The starting design was an antibody Fv set against two helices and an adjoining loop of a DXP reductoisomerase C-terminal domain-containing protein from Alphaproteobacteria.

Target: MGGFAPTVLNAANEVAVYEFLDKNISFLDITKIVEKALEEVPSGSATNLTQIYEIDKNTRERVLKETKPSIISKSTA

Starting design: VH: QVQLVESGGGLVKPGGSLRLSCVSSGFTFSSAFMSWVRQAPGGGLEWVANIDQDGSTIYYVDSVKGRFTSSRDNTKNSLFLQLNSLRAEDTGIYYCTRWGGGSVNWGQGTLVTVSS VL: DVVLTQSPLSLPVILGQPASISCRSSQSLLLGTTLNVLNWFQQRPGQSPRRLIYKASTRASGVPERFSGSGSGTDFTLEISRVEAEDVGIYYCMQKLKAPDTFGQGTKVEIK

Computed backbone of the complex, before any changes:
């Protein structure tokens, strides 16, 4: 029975790489974002697939927020 | 609001040269990834060049390598494309594009016609 | 290079009726397990292109709800639920997953 680290790694990497390809973040930001997400891996192990899906979803939402500029600073930063 | 204004297109004979400019406003130019995209008379779109935020990494489509050179001046919010050794197949509308901040913006384009 | 093949290349439509455009990729555009790196652009007559859809199915800001995108991997579709006169123009799919960035041939939408 495994922990959530592989789920978090895959989710964070996929989102960060996409945001780099869309030019919203730099190449070096990919590593920083993924490393931060891995520091925040929930403790414990999956007991069913629903837990894995929720961790995947929550990780993607959290990482995406970290890559989006605020609505106030978008045009002037 | 984001503005990108291309200029420098015109009619030129094969083998000739043109210098295209794109002047921008409404975003932080030095933070923007910029590209040149051209549109052939039949409507087809082709990526031509990418230039990163500080101008240190520049990529070209194979058909223009050695003939086209892109550059940027971040103090003047300006992107440039030097077109040398022009060929008939280079005819088209040349757009500058800005990627970043969750969006992509295109200028109005400037027409390059290469004809005898 | 990734080749994007659009179908049809010419699409006459009737105002108020649905329209559908297909884009097939020579290689999978799936990043990881869920994200498809596929854009749709619209170019109205006399205008420059604008992005309608990114990530295969996410509408860009300010794009009307009648536009929707679907598909995954190699097969993608842009749909217009009820065509309006302002929807006339050329539609392109475009991928940014694998360099170089490439476009489909374009689909010209015109009112019948």
């Amino acid at each position: 029975m495994g922990g959530f680290a592989p789920t978090v790694l895959n989710a964070a990497n996929e989102v960060a790489v996409y945001e780099f390809l869309d030019k919203n973040i730099s190449f070096l930001d990919i590593t920083k974002i993924v490393e931060k997400a891995l520091e925040e891996v929930p403790s414990g192990s999956a007991t069913n697939l629903t837990q894995i899906y929720e961790i995947d979803k929550n990780t993607r939402e959290r990482v995406l927020k970290e890559t989006k500029p605020s609505i106030i600073s978008k045009s002037t930063a | 609001q984001v503005q990108l204004v291309e200029s420098g297109g015109g009619l030129v004979k094969p083998g000739g040269s043109l210098r295209l400019s794109c002047v921008s406003s409404g975003f932080t130019f030095s933070s923007a990834f910029m590209s040149w995209v051209r549109q052939a008379p039949g409507g087809g779109l082709e990526w031509v060049a990418n230039i990163d935020q500080d101008g240190s990494t520049i990529y070209y489509v194979d058909s223009v390598k050695g003939r086209f050179t892109s550059s940027r001046d971040n103090t003047k919010n300006s992107l440039f494309l030097q077109l040398n050794s022009l060929r008939a197949e280079d005819t088209g509308i040349y757009y500058c594009t800005r990627w970043g901040g969750g969006s992509v913006n295109w200028g109005q384009g400037t027409l390059v016609t290469v004809s005898s | 290079d990734v080749v994007l093949t659009q179908s049809p290349l010419s699409l006459p439509v009737i105002l108020g009726q649905p329209a559908s455009i297909s884009c097939r990729s020579s290689q999978s555009l799936l990043l990881g397990t869920t994200l498809n790196v596929l854009n749709w652009f619209q170019q109205r007559p006399g205008q420059s292109p604008r992005r309608l859809i990114y990530k295969a199915s996410t509408r860009a800001s300010g794009v009307p709800e009648r536009f929707s995108g679907s598909g995954s991997g190699t097969d993608f579709t842009l749909e217009i639920s009820r065509v309006e006169a302002e929807d006339v123009g050329i539609y392109y799919c475009m991928q940014k997953l694998k360099a170089p960035d490439t476009f489909g041939q374009g689909t010209k939408v015109e009112i019948k």

Binder residues are marked HC (heavy chain) or LC (light chain) and numbered sequentially along each chain; unmarked residues belong to the target. All structures and binding outcomes here came from prediction, and none from experiment.

CDR-L1 lay along the helix bearing Glu14, Val17 and Tyr18, with LC Thr33 and LC Thr34 hydrogen bonding to Glu14, and the latter also to Arg60. LC Val37, LC Tyr54 and LC Lys55 gathered around Tyr18, while LC Arg51 formed a salt bridge with Asp22. At the target's loop, HC Phe33 and HC Trp99 rested against Lys23, and HC Gly102 made a backbone hydrogen bond to Asn24.

## Variant 1: HC G101D and LC L35I

HC Gly101, in CDR-H3, only grazed Asn24 and Pro69, while LC Leu35, in CDR-L1, lay against Glu14 and Tyr18. The way I see it, the pair was a predicted gain for binding, and it became the baseline. HC Asp101 added a backbone hydrogen bond to Asn24, and LC Ile35 kept leucine's partners. The new bond may have helped, but neither change was tried alone.

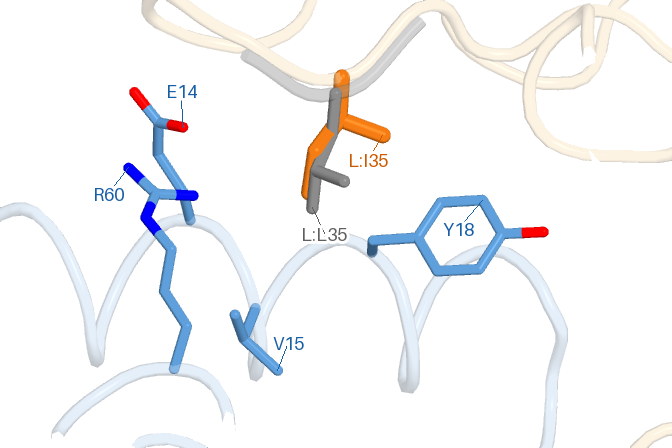
LC L35I, with the old side chain gray, the new one orange, and target Glu14, Val15, Tyr18 and Arg60 blue. Here and below, any dashes link polar atoms that lie close in one sampled model; the discussion ignores those that don't recur across predictions.

## Variant 2: HC G100I and LC L31F

HC Gly100 sat in CDR-H3 at the fringe of Asp22, Lys23 and Asn24, and LC Leu31 covered Val17 and Tyr18. Given these changes, the variant was expected to fall far short of the baseline in binding. It could not be placed reliably on the target. Either larger side chain might have crowded the interface.

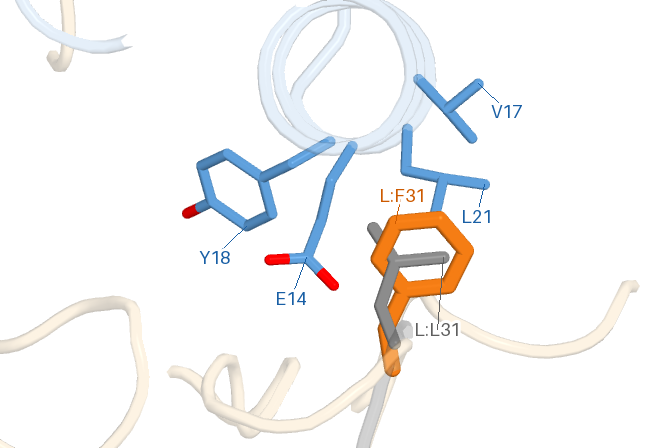
LC L31F beside Glu14, Val17, Tyr18 and Leu21.

## Variant 3: HC F33V

The ring of HC Phe33, in CDR-H1, leaned on Lys23. On the matter of this change, predicted binding suffered. Valine still reached Lys23, but probably covered less of the lysine's hydrocarbon stem than a flat ring could.

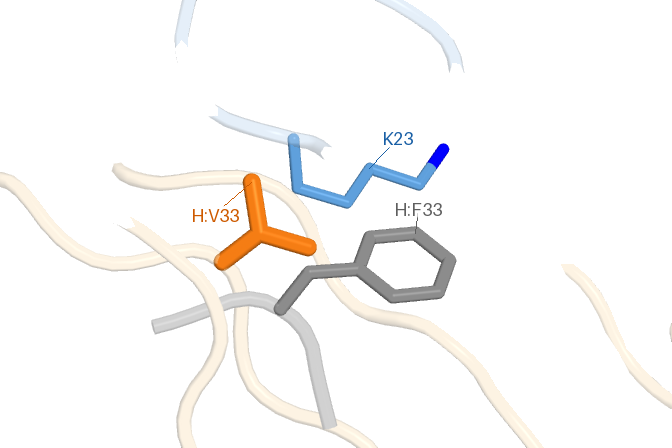
HC F33V beside Lys23.

## Variant 4: HC G100S

Serine added a small polar side chain at HC Gly100, which had skimmed Asp22 through Asn24. To my eye, this was a large loss for modelled binding. No dependable pose emerged. Since serine is so small, the loop may have needed a backbone shape that only glycine adopts easily.

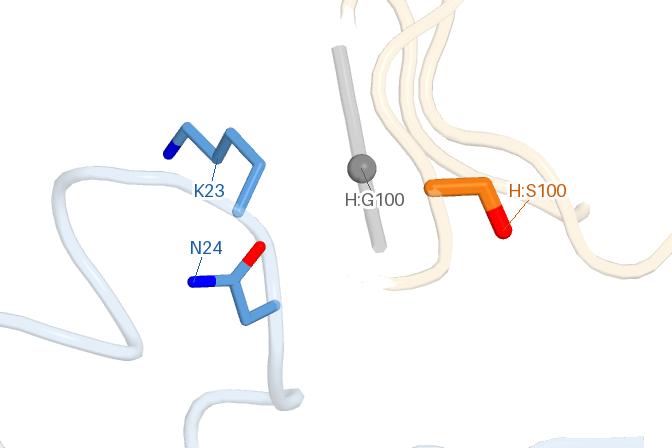
HC G100S beside Lys23 and Asn24.

## Variant 5: HC F33I

Isoleucine replaced the HC Phe33 ring that lay against Lys23. With this change, the variant was expected to bind far less well than the baseline. HC Ile33 still met Lys23, as HC Asn50 now did, and LC Lys96 touched Asp22 and hydrogen bonded to the Leu21 backbone. However, HC Asp101 lost its bond to Asn24, and LC Thr34 its packing against Arg60. A branched side chain apparently shifted the fit, and the added contacts did not compensate.

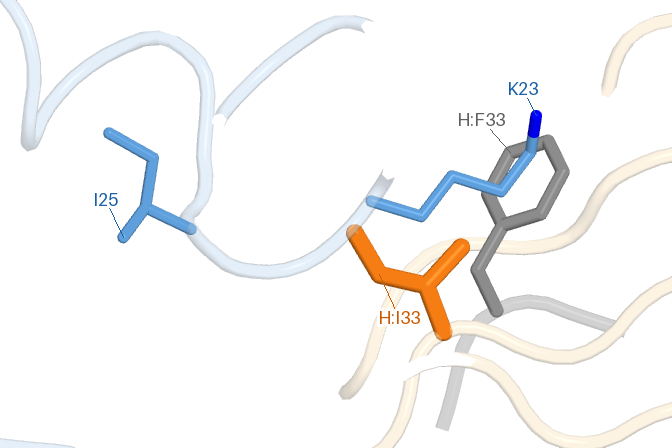
HC F33I beside Lys23 and Ile25.

## Variant 6: HC G100L

Leucine brought hydrophobic bulk to HC Gly100, at the edge of Asp22, Lys23 and Asn24. Here, computed binding declined. The leucine merely brushed Asn24, and neighboring HC Asp101 lost its backbone bond to that residue, suggesting a disturbed loop.

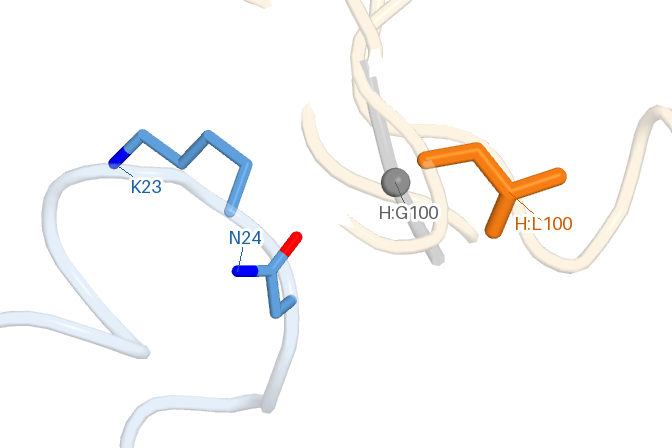
HC G100L beside Lys23 and Asn24.

## Variant 7: LC T33Q

In the baseline, LC Thr33 hydrogen bonded to Glu14 through both side chain and backbone. As I read it, the change was a non-event for predicted binding, and the baseline stood. Glutamine kept only the backbone bond, so the side-chain bond seemed dispensable in this design.

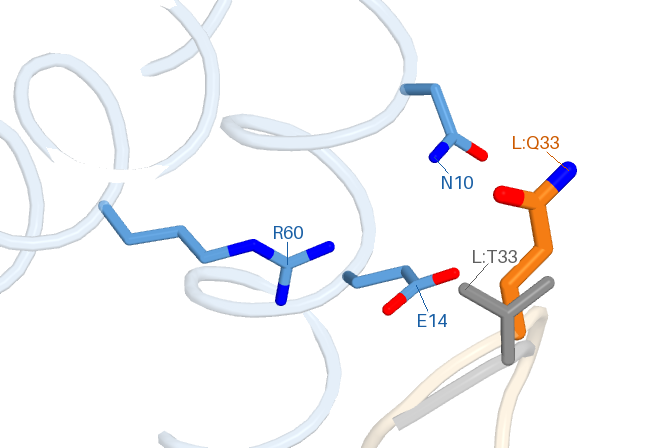
LC T33Q beside Asn10, Glu14 and Arg60.

## Variant 8: LC T34W and LC Y54G

LC Thr34 hydrogen bonded to Glu14 and Arg60 and nestled against the latter, while framework residue LC Tyr54 by now touched Tyr18 only lightly. Given both changes, the variant was expected to trail the baseline badly in binding. Its position on the target was uncertain. Tryptophan put bulk in place of a well-connected hydroxyl, and glycine removed a ring that may have supported nearby loops; either could have been responsible.

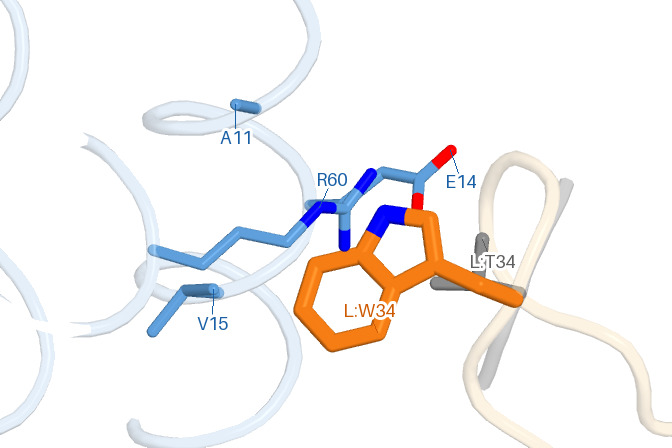
LC T34W, laid onto the earlier design's pose, beside Ala11, Glu14, Val15 and Arg60.

## Variant 9: LC G32Y

LC Gly32, in CDR-L1, made only glancing contact with Glu14. As for this change, predicted binding improved, and the variant became the baseline. LC Tyr32 lay across Glu14 and Val17 and made a backbone hydrogen bond to Glu14. LC Leu31 also gained contact with Glu14 and Leu21, and LC Thr33 a hydrogen bond to Asn10. The ring probably covered exposed helix surface and helped seat the whole loop.

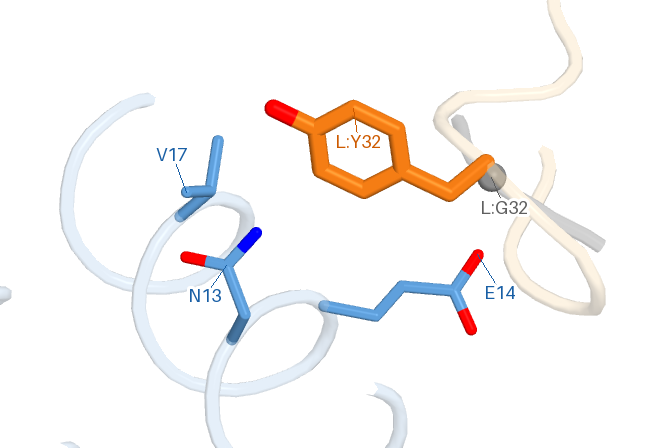
LC G32Y beside Asn13, Glu14 and Val17.

## Variant 10: LC Y32N

Asparagine replaced the LC Tyr32 ring spanning Glu14 and Val17. In my view, this was a loss for computed binding. LC Asn32 kept the Glu14 contacts and hydrogen bonded to Asn10, but no longer covered Val17. LC Thr33 lost its bond to Asn10, and LC Thr34 one to Glu14. The new polar contact seemed a poor trade for hydrophobic cover.

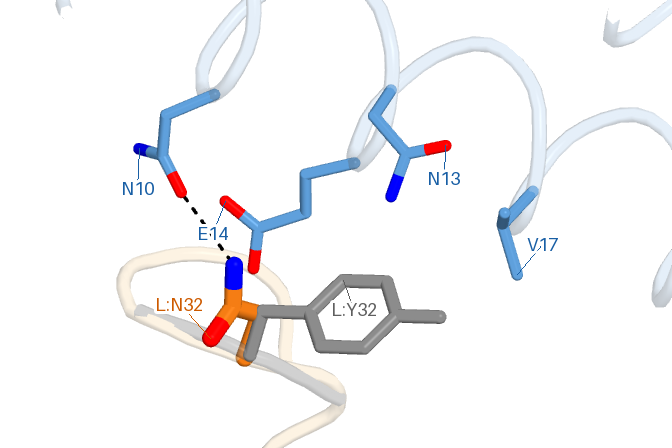
LC Y32N beside Asn10, Asn13, Glu14 and Val17.

## Variant 11: HC G100Y and LC Y32W

HC Gly100 bordered Asp22 through Asn24, and LC Tyr32 held Glu14 and Val17. With both replaced, the variant was expected to bind much more weakly than the baseline. HC Tyr100 reached Pro69, while LC Trp32 kept Glu14 but missed Val17. Losing the glycine could have sufficed, judging by earlier variants, so tryptophan's share remained unknown.

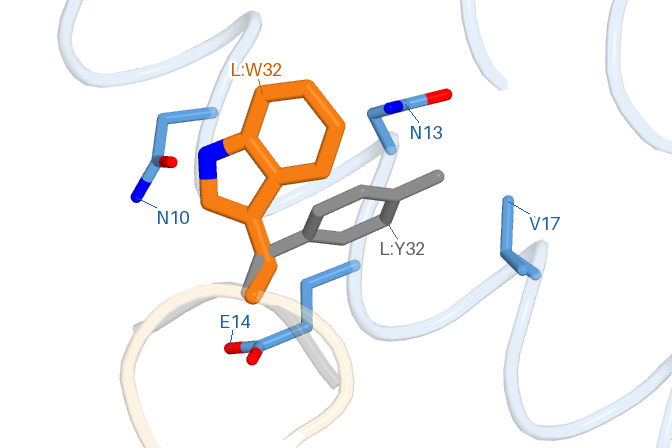
LC Y32W beside Asn10, Asn13, Glu14 and Val17.

## Variant 12: LC Y32F and LC K96E

LC Tyr32 rested on Glu14 and Val17, and LC Lys96, in CDR-L3, on Lys23. Under these changes, modelled binding suffered severely. The prediction settled on no trustworthy arrangement. Glutamate may have been repelled by nearby Asp22, or the tyrosine hydroxyl may have mattered; the pairing left this unresolved.

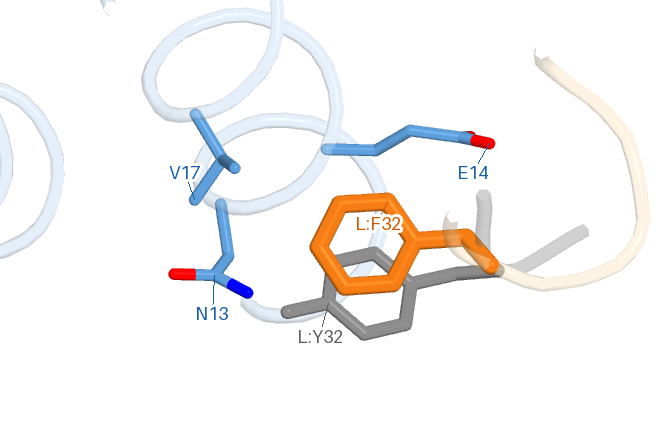
LC Y32F beside Asn13, Glu14 and Val17.

## Variant 13: LC T33R

LC Thr33 now hydrogen bonded to Asn10, Glu14 and Arg60, with a backbone bond to Glu14 as well. The way I see it, arginine was a predicted loss for binding. It kept the backbone bond and formed a salt bridge with Asp56, but gave up threonine's other bonds and put positive charge near Arg60. Neutral glutamine had been tolerated in an earlier baseline, so repulsion plausibly contributed.

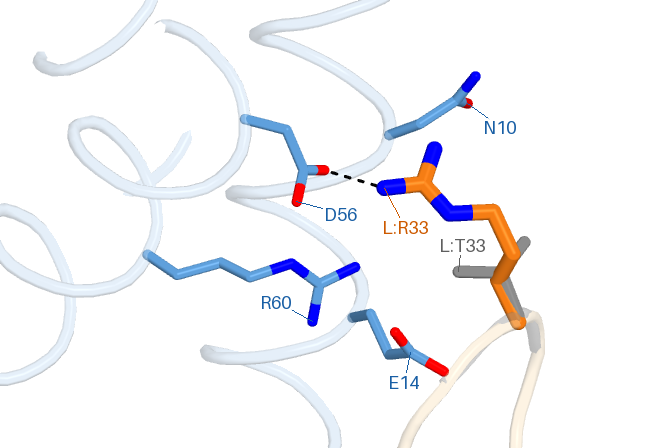
LC T33R beside Asn10, Glu14, Asp56 and Arg60.

## Variant 14: HC G100H

Histidine put a polar ring at HC Gly100, which just skirted Asp22, Lys23 and Asn24. Given this change, the variant was expected to fall well below the baseline in binding. HC His100 scarcely met Asn24. The contacts explained little, though the result again fitted a need for glycine's backbone freedom.

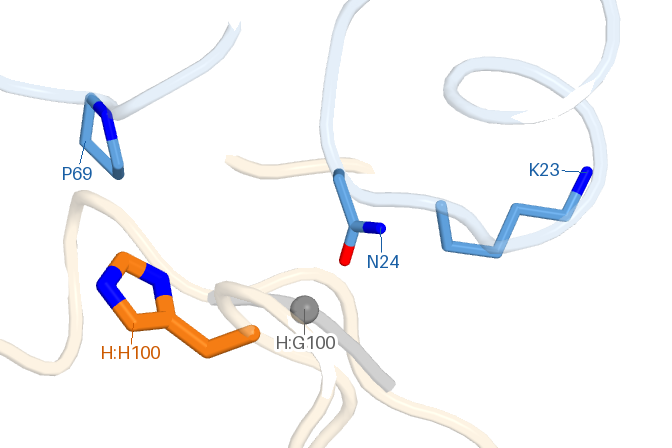
HC G100H beside Lys23, Asn24 and Pro69.

## Variant 15: LC L97R

LC Leu97, in CDR-L3, had only marginal contact with Leu21. On this change, predicted binding dropped sharply. No reliable pose was found, and so faint an original contact did not explain why. A long, charged side chain may have suited this hydrophobic spot poorly or upset the binder's own packing.

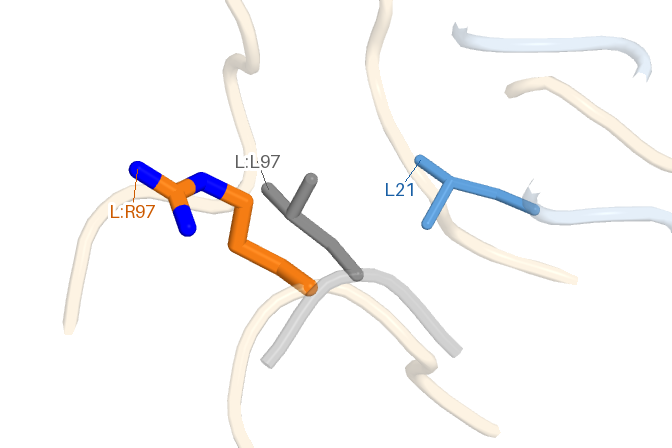
LC L97R, laid onto the earlier design's pose, beside Leu21.

## Variant 16: HC F33V

Valine again replaced HC Phe33 against Lys23, this time with LC Tyr32 present. To my mind, it was a heavy loss for computed binding. This time the variant lacked a credible pose, so the stronger CDR-L1 apparently could not make up for the missing ring.

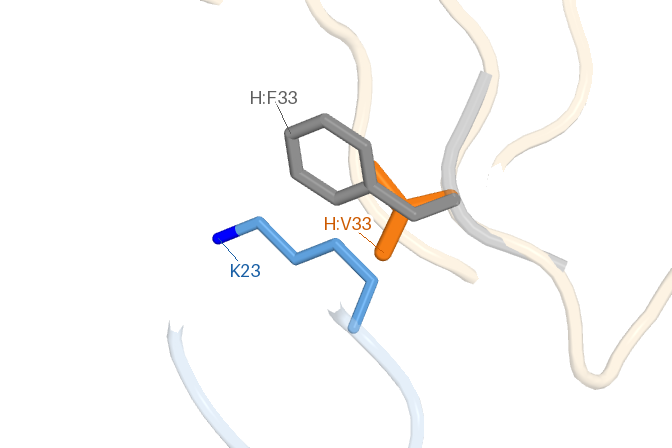
HC F33V, laid onto the earlier design's pose, beside Lys23.

## Variant 17: LC I35D

LC Ile35 sat against Glu14 and Tyr18, with a backbone hydrogen bond to Glu14. Given aspartate, the variant was expected to fall far short of the baseline in binding. Its placement was unreliable. Aspartate likely removed hydrophobic cover from Tyr18 while setting a negative charge beside Glu14.

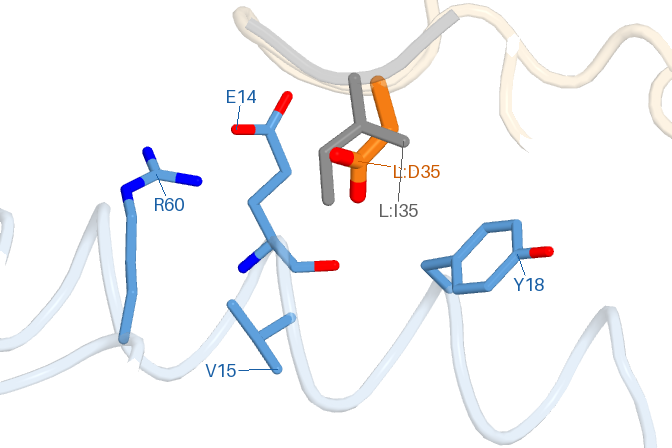
LC I35D, laid onto the earlier design's pose, beside Glu14, Val15, Tyr18 and Arg60.

## The final design

Variant 9 was the best overall, carrying HC G101D, LC L35I and LC G32Y. It was predicted to bind far better than the start, with moderate confidence in its interface.

Final design: VH: QVQLVESGGGLVKPGGSLRLSCVSSGFTFSSAFMSWVRQAPGGGLEWVANIDQDGSTIYYVDSVKGRFTSSRDNTKNSLFLQLNSLRAEDTGIYYCTRWGDGSVNWGQGTLVTVSS VL: DVVLTQSPLSLPVILGQPASISCRSSQSLLLYTTINVLNWFQQRPGQSPRRLIYKASTRASGVPERFSGSGSGTDFTLEISRVEAEDVGIYYCMQKLKAPDTFGQGTKVEIK

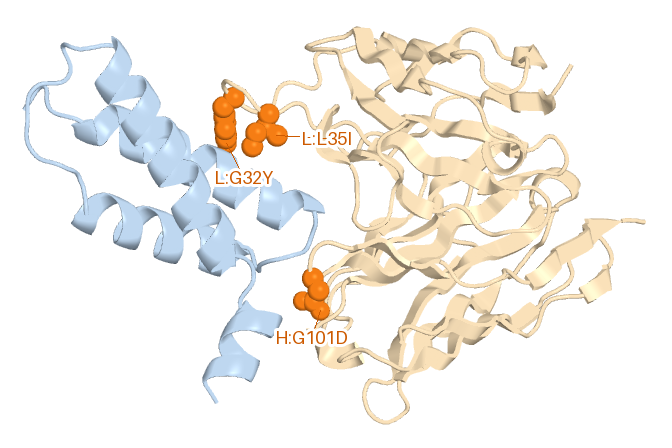
The final complex, with the target pale blue, the binder pale orange and the changed side chains as orange spheres.

## What the target wants

Along the helix, the predictions favored a CDR-L1 that hydrogen bonded to Glu14 while covering Val17, Tyr18 and Leu21. That meant tyrosine at LC 32, a hydrophobic side chain at LC 35, and a neutral polar one at LC 33. LC Leu31 and LC Thr34 also carried this interface, though each was changed only alongside another residue. The LC Arg51 salt bridge with Asp22 persisted but was never probed.

At the target's loop, they favored an aromatic ring at HC 33 against Lys23, accompanied by HC Trp99, and backbone hydrogen bonds from HC 101 and HC 102 to Asn24. They disfavored every replacement tried for HC Gly100, branched aliphatics at HC 33, arginine at LC 33 or LC 97, and aspartate at LC 35. Light contact alone was no guide to where a side chain could be added: LC Gly32 gave way profitably to a ring, while HC Gly100 was best left as glycine.